What a nanobody needs to hold the strand and helix face of RraB

What stands out on this target surface? A tryptophan held between two glycines, on a strand near the end of the chain. The aromatic side chain sits between two residues that have none, with a phenylalanine and a second tryptophan just beyond. The target is the ribonuclease E inhibitor RraB from Sphingomonadaceae, and the sequence shown may be one domain of it. RraB proteins are known for restraining the RNA-cutting enzyme RNase E. Both the structures and the binding outcomes described here are computed from models of the two proteins together; none has been measured.

Target sequence: MVGAAVIDAVADVEIRWQSHVVTLFDENAEVLRGMRDRGVDLDVERTVDFSHIFPTERDAHNFIQACSKAGFAAVKTTVADMDDFDVTVSKAMTPSCVQISETEDLLGKLASRHNGRADGWGFWSN

Starting nanobody sequence: QVQLVESGGGLVQPGRSLRLSCAASGYIISAFTMAWYRQAPGKQRELVASISGRGSTKYADSVKGRFTISRDNGKNTVYLQMNSLKPEDTAVYYCNVNRGRYWGQGTQVTVSS

In silico complex, binder last:
């Protein structure tokens, strides 16, 4: 009884930690499957753009500086009539689910340190 | 090259509904913010609705409760369901992706008796 309850509690904690990563991976796998079904060649290197949204311009600028220190190219975009700020980070990769999801998670965590959030990714499909 | 094609506009009577579509090609948009803007004759272009890559929505006050933005990532398409249309909704409606980076050519919506 006690041993079974403890094992269940540990499994629940691991499921919660893995569930965040698995959820991101599962969402991106579905998107990539759809791209492949539409004839997109996912086996070649692409420049993938990752979008991040911030509540203030200062937050966006701080994120850009952090990206530069980590070796990422980042560009702020201006959007009329929106009250938030977008920073797009671009990275060359073969767009596998692992590469996309790991990069999205890394940049999303970095964005969260500056009050931002990840807001998706994309690339040119020819 | 990214191409955005709006469709679903037309002439309708007040109180009726229209559904606008914006299909993207050449750029994979399933994870970027999409928005609908509109421009009436002699007025500035204004934001109507936006939907983030992860599905968070925002609406202009003038359309809240009447318009619904949605996306179908499998079809690389975003929609604007417009209910209870008013003459004040008459405008050219533009699809926008990647926070202003790419624009469609527009589709006319006319609400009149």

How does the starting design sit on the target? Numbering runs sequentially along each chain. Binder CDR1 lies along the target strand Gly120 to Trp124: Tyr27 packs on Phe123 and Trp124 and hydrogen-bonds to Asp49, while Phe32 covers Trp121 and its glycines. From CDR2, Arg54 pairs with the helix acids Glu27 and Glu104, and Lys58 with Asp84. From CDR3, Arg99 pairs with Asp84 and Asp86. This is the first parent sequence.

What happens when two CDR1 residues are trimmed together, S30A and F32L?
Result: The variant is predicted to leave binding about level, so the parent sequence stays. Ser30 makes only slight contact with the target, whereas Ala30 packs on Trp121. Phe32 covers Asp49, Ser51 and Gly120 to Gly122; Leu32 keeps only Trp121 and Gly122. The new contact may offset the smaller side chain at 32.

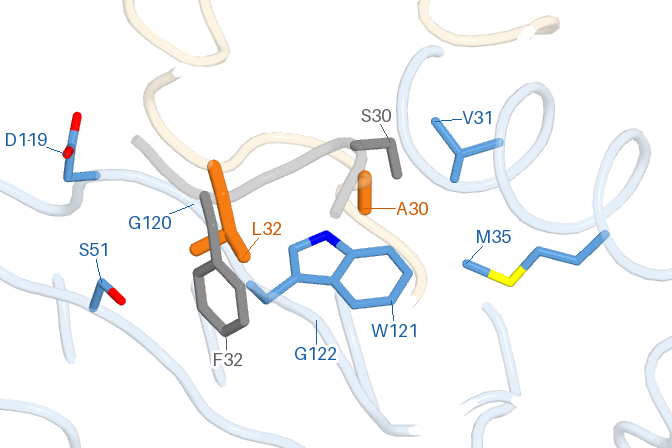
Close-up of S30A and F32L, with the old side chains in gray, the new ones in orange and target residues Ser51, Asp119, Gly120, Trp121 and Gly122 among those in blue. These views use one predicted model apiece and draw its polar contacts as dashes; some don't hold up in repeat predictions, and the text doesn't count them.

What if CDR2 swaps polarity for grease at one place and charge for a small polar group at another, with S50I and K58S?
Result: No real change in binding is predicted, and neither edit is kept. Ile50 packs on target Met82, which Ser50 hardly reaches. Ser58 has no lasting contact, so the salt bridge from Lys58 to Asp84 is gone. One plausible reading is that the greasy contact makes up for the lost charge pair.

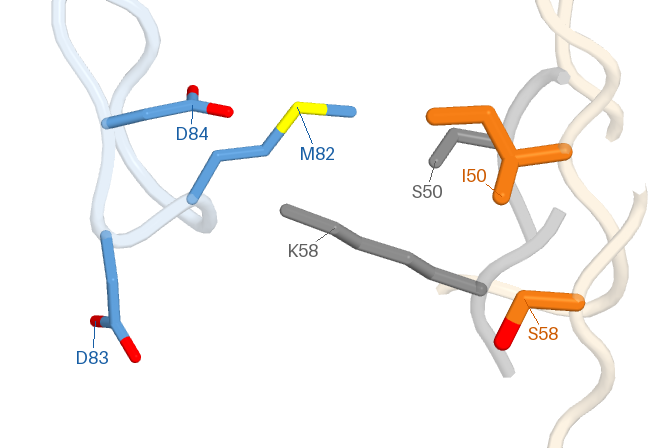
Close-up of S50I and K58S beside target residues Met82, Asp83 and Asp84.

Can CDR1 and CDR2 take F32L, T33N and S52G at once?
Result: Binding is again predicted to stay about the same, and the parent sequence is unchanged. Leu32 makes only light contact with Ser51 and Trp121. Asn33 gives up the hydrogen bond that Thr33 makes to Asp119, and Gly52, like Ser52, only grazes that aspartate. The contacts suggest a loss, so they do not explain the level result.

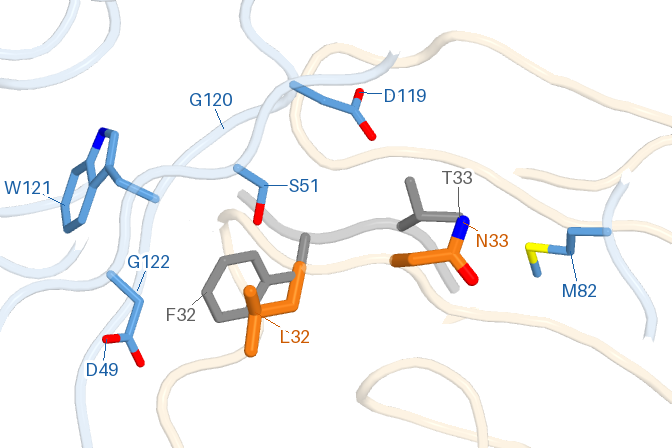
Close-up of F32L and T33N near target residues Asp49, Ser51, Met82, Asp119 and Trp121.

What does a bulkier, more aromatic CDR1 do, with I28W, S30A and A31F together?
Result: This variant is predicted to boost binding, and all three edits carry forward into a new parent sequence. Ile28 packs on Met35, Phe123 and Ser125; Trp28 keeps those and adds Arg38 and Val40. Ala30 packs on Val31 and Trp121. Position 31 moves from Gly120 and Trp121 to the helix residues Glu27, Asn28 and Val31. The larger aromatic surface probably helps, though the three edits cannot be separated here.

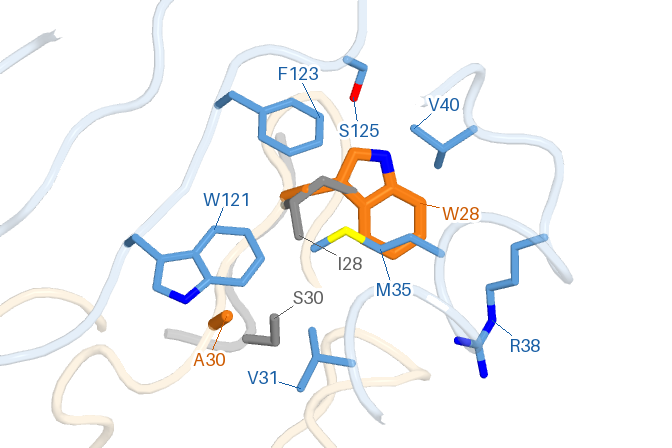
Close-up of I28W and S30A with target residues Val31, Met35, Arg38, Val40, Trp121, Phe123 and Ser125.

How does the same loop fare with W28P, F31E and F32R?
Result: The change is predicted to diminish binding, and the parent sequence stands. Pro28 keeps Met35 and Ser125 but loses Arg38, Val40 and Phe123. Glu31 leaves Glu27 and Asn28 and comes near Glu104, a like charge. Arg32 hydrogen-bonds to Ser51 and still packs on Trp121. Lost aromatic contact is a likely cause, but the blame cannot be divided.

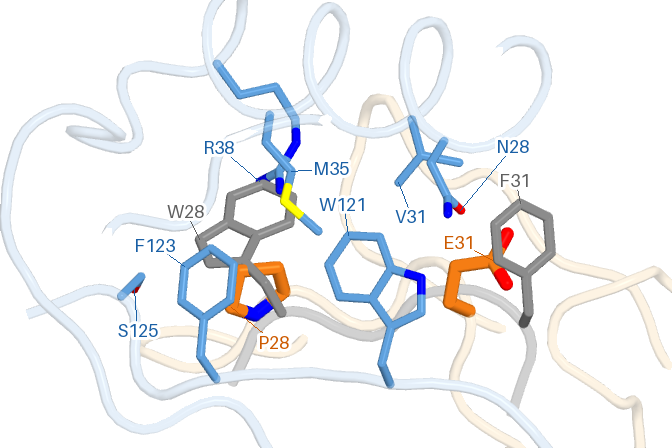
Close-up of W28P and F31E around target residues Asn28, Val31, Met35, Arg38, Trp121, Phe123 and Ser125.

What if Tyr27 loses its hydroxyl while CDR3 gains a large ring, through Y27F and G100W?
Result: Weaker binding is predicted, and both edits are dropped. Tyr27 hydrogen-bonds to Asp49 and to the backbone of Gly122, and packs on Gly122, Phe123 and Trp124. Phe27 only grazes Ser125 and Asn126. Trp100 does gain packing on Met82, where Gly100 has no lasting contact. Phenylalanine cannot make tyrosine's hydrogen bonds, which may matter, but the pair was tested together.

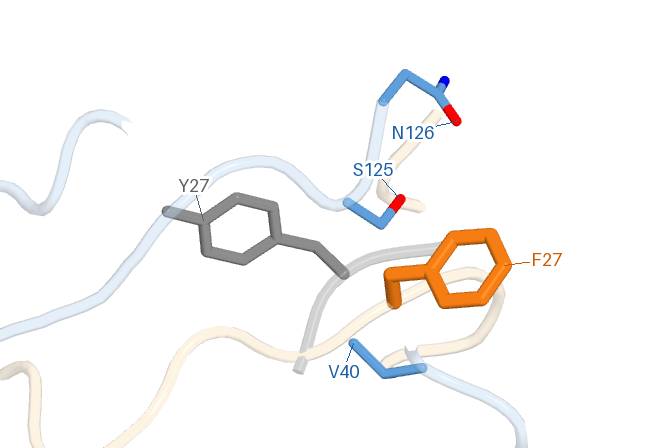
Close-up of Y27F, the old binder laid onto the new pose, with target residues Val40, Ser125 and Asn126.

Does position 31 of CDR1 need its aromatic ring, or will F31P serve?
Result: Binding is predicted to diminish, and Phe31 remains. Phe31 packs on the helix at Glu27, Asn28 and Val31; Pro31 sits against Gly120 and Trp121 instead. Ala30 also loses its contacts with Trp121. The smaller, non-aromatic side chain probably cannot replace the helix contact.

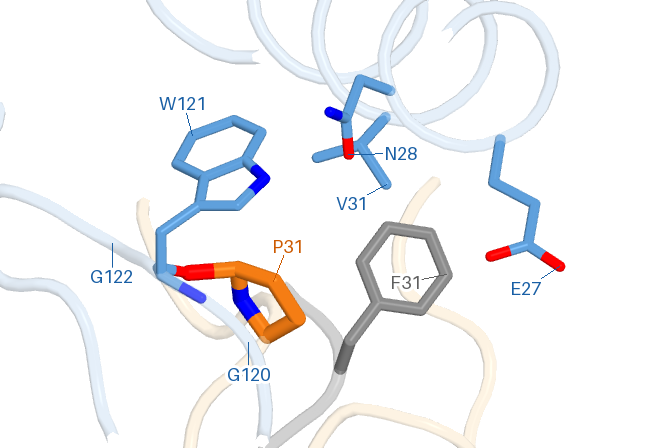
Close-up of F31P with target residues Glu27, Asn28, Val31, Gly120, Trp121 and Gly122.

Could a small greasy residue stand in for Tyr27, as in Y27V?
Result: The prediction is poorer binding, and the parent sequence is kept. The model gives no dependable placement for Val27, so its new contacts cannot be read. What is plain is that valine has neither the ring that packs on Phe123 and Trp124 nor the hydroxyl that can bond to Asp49, and that is a likely reason.

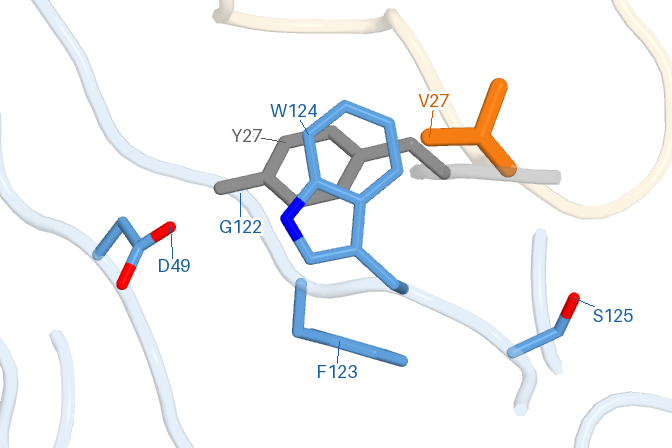
Close-up of Y27V near target residues Asp49, Gly122, Phe123, Trp124 and Ser125.

What does adding a single hydroxyl in CDR1 do, with F32Y?
Result: The edit is predicted to boost binding, and Tyr32 joins the parent sequence. Both side chains pack on Ser51, Gly120 and Trp121. The backbone hydrogen bond between position 32 and Asp119 is no longer seen. Nothing in these contacts accounts for the gain.

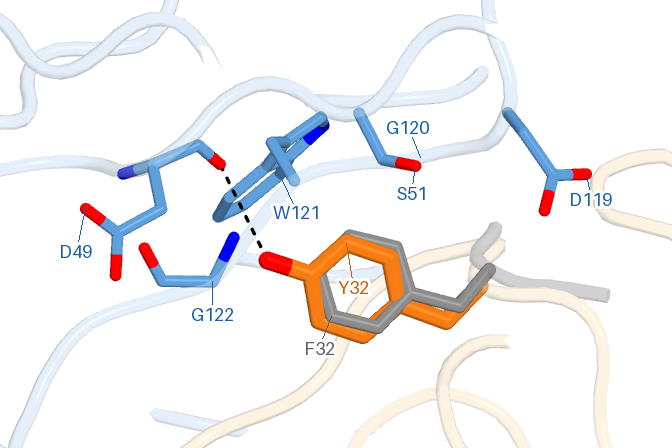
Close-up of F32Y with target residues Asp49, Ser51, Asp119, Gly120, Trp121 and Gly122.

Is the ring at position 32 needed now, or does Y32L do as well?
Result: On its own, this edit is predicted to diminish binding, so Tyr32 stays. Leu32 still packs on Ser51, Gly120 and Trp121, and binder Arg99 even gains a salt bridge with Asp119. The listed contacts therefore leave the drop unexplained.

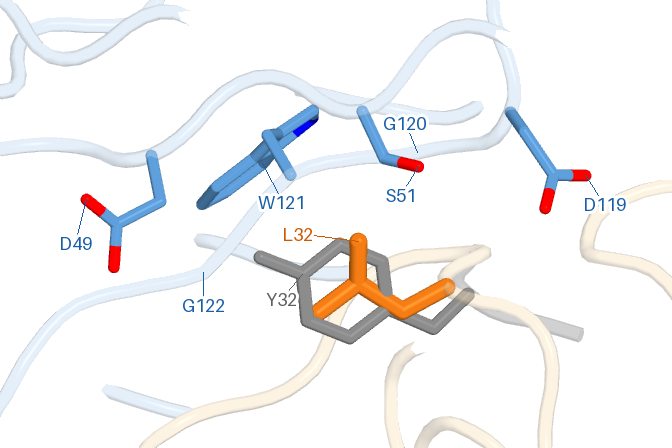
Close-up of Y32L with target residues Asp49, Ser51, Asp119, Gly120, Trp121 and Gly122.

What if Trp28 goes back to the residue the starting design had, W28I?
Result: Binding is predicted to fall, and Trp28 is retained. Ile28 still packs on Met35, Phe123 and Ser125 and keeps the backbone pairing with Phe123. It loses Arg38, Val40 and the hydrogen bond to Ser125. Isoleucine is smaller and has no polar group, which fits the loss.

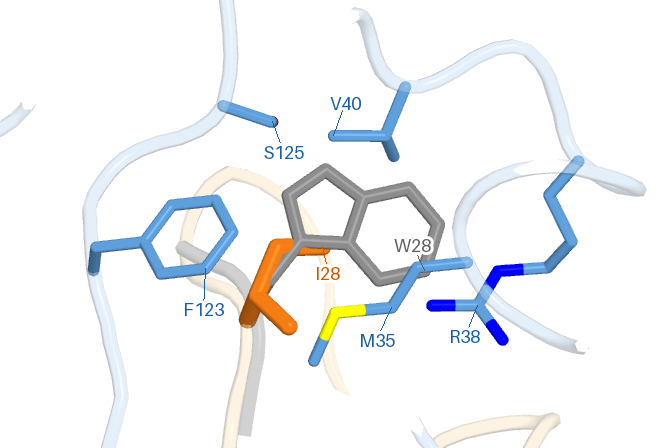
Close-up of W28I with target residues Met35, Arg38, Val40, Phe123 and Ser125.

What happens when Y32L returns alongside a new charge in CDR3, N98K?
Result: Together the edits are predicted to boost binding, and both carry forward. Leu32 packs on Gly120 alone. Asn98 hydrogen-bonds to Ser51, whereas Lys98 forms salt bridges with Asp81 and Asp84. Since Y32L alone is predicted to hurt, the gain appears to depend on Lys98, whose positive charge suits this acidic patch.

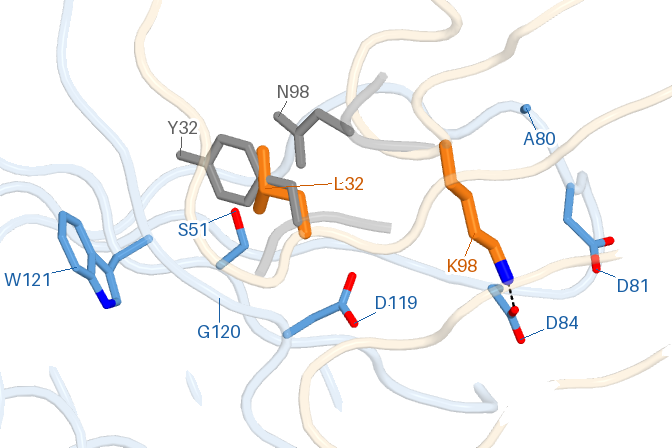
Close-up of Y32L and N98K with target residues Ser51, Ala80, Asp81, Asp84, Asp119, Gly120 and Trp121.

Can a hydroxyl be moved along CDR1, with Y27F and F31Y?
Result: Binding is predicted to diminish greatly, and the parent sequence holds. Tyr27 bonds to Asp49 and packs along Gly122 to Trp124, while Phe31 packs on Glu27 and Val31. Neither replacement has a dependable modelled placement. Losing the hydroxyl at 27 may contribute, but the variant does not separate the two edits.

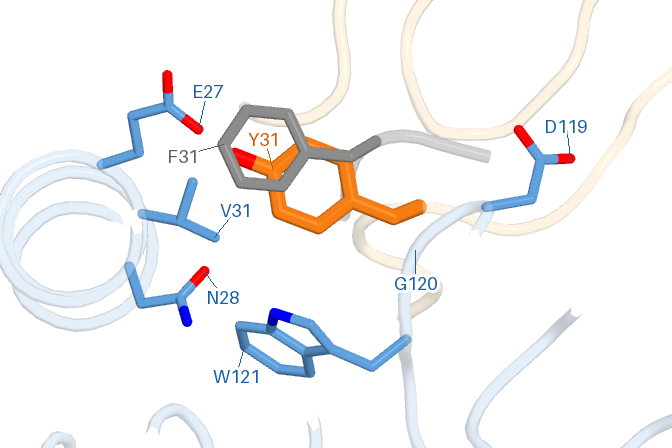
Close-up of F31Y with target residues Glu27, Asn28, Val31, Asp119, Gly120 and Trp121.

What does a large aromatic residue do at the end of CDR1, in T33Y?
Result: This single edit is predicted to boost binding, and Tyr33 enters the parent sequence. Thr33 hydrogen-bonds to Asp119; Tyr33 instead packs on Met82. Ser52 takes up a hydrogen bond to Asp119, and Arg99 gains a salt bridge with Asp86. Tyrosine's larger surface against the greasy methionine is a likely benefit.

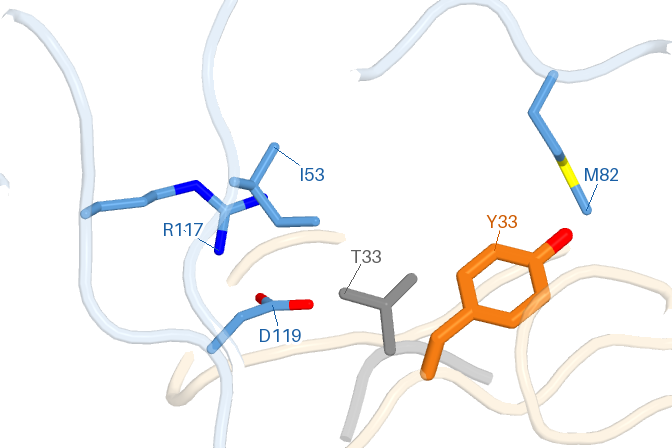
Close-up of T33Y with target residues Ile53, Met82, Arg117 and Asp119.

Is there room for more bulk in CDR1 and CDR2, with I29Y and G53A?
Result: A large loss of binding is predicted, and neither edit is kept. Tyr29, like Ile29, makes only glancing contact, now with Met35, Trp121 and Gly122. Ala53 keeps the backbone hydrogen bond to Asp119 and packs on it. Ser52 loses its bond to Asp119, and Arg99 its salt bridge with Asp86. These losses seem too modest to explain so large a drop, and the edits are not separated.

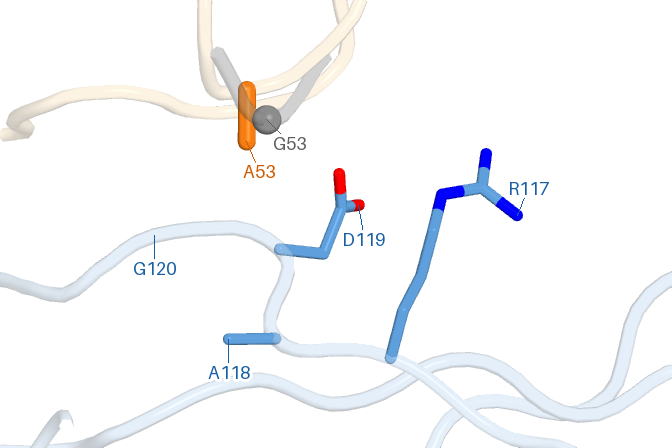
Close-up of G53A with target residues Arg117, Ala118, Asp119 and Gly120.

Will a small polar side chain do at position 27, as in Y27N?
Result: Binding is predicted to drop sharply, and Tyr27 stays. Asn27 packs on Val40 and loses Asp49, Gly122, Phe123 and Trp124. Trp28 also loses its hydrogen bonds to Phe123 and Ser125. Asparagine is polar but has no aromatic ring, which probably matters beside Phe123 and Trp124.

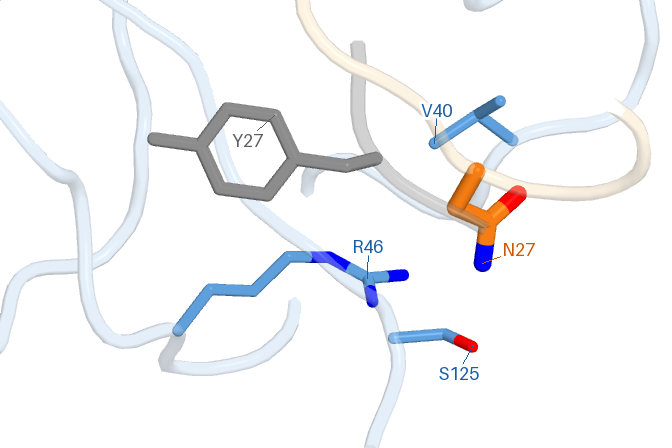
Close-up of Y27N, the old binder laid onto the new pose, with target residues Val40, Arg46 and Ser125.

Which design ends up best? It is the parent sequence carrying I28W, S30A, A31F, F32L, T33Y and N98K, and it is predicted to bind far better than the starting design.

Final nanobody sequence: QVQLVESGGGLVQPGRSLRLSCAASGYWIAFLYMAWYRQAPGKQRELVASISGRGSTKYADSVKGRFTISRDNGKNTVYLQMNSLKPEDTAVYYCNVKRGRYWGQGTQVTVSS

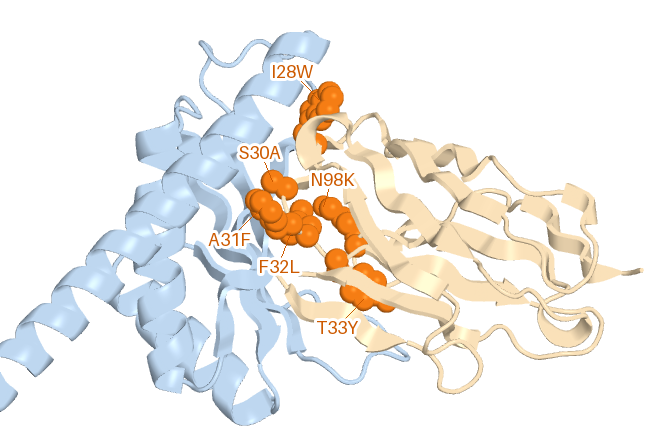
The whole final complex, target in pale blue and binder in pale orange, with the side chains that differ from the start as orange spheres.

What does this target want from a binder? The predictions favor a CDR1 rich in aromatic residues. Position 27 wants tyrosine, which combines a ring for Phe123 and Trp124 with a hydrogen bond to Asp49; valine and asparagine each fail alone, and phenylalanine fails in both combinations tried. Position 28 wants tryptophan, which reaches Arg38 and Val40 where isoleucine does not. Position 31 favors phenylalanine against the helix over proline; glutamate and tyrosine there appear only in losing combinations. Position 33 gains from tyrosine on Met82.

Where is the advice less certain? At position 32, tyrosine beats both phenylalanine and leucine when changed alone, yet leucine is kept beside Lys98. Ala30 is tolerated, but its own contribution is unknown. Positive charge suits the acidic residues: Lys98 meets Asp81 and Asp84, Arg99 meets Asp84, Asp86 and Asp119, and Arg54 meets Glu27 and Glu104, though neither arginine was varied. Lys58 pairs with Asp84, but losing it alongside S50I costs nothing overall. The predictions advise against shrinking Tyr27 or Trp28, and against combining I29Y with G53A.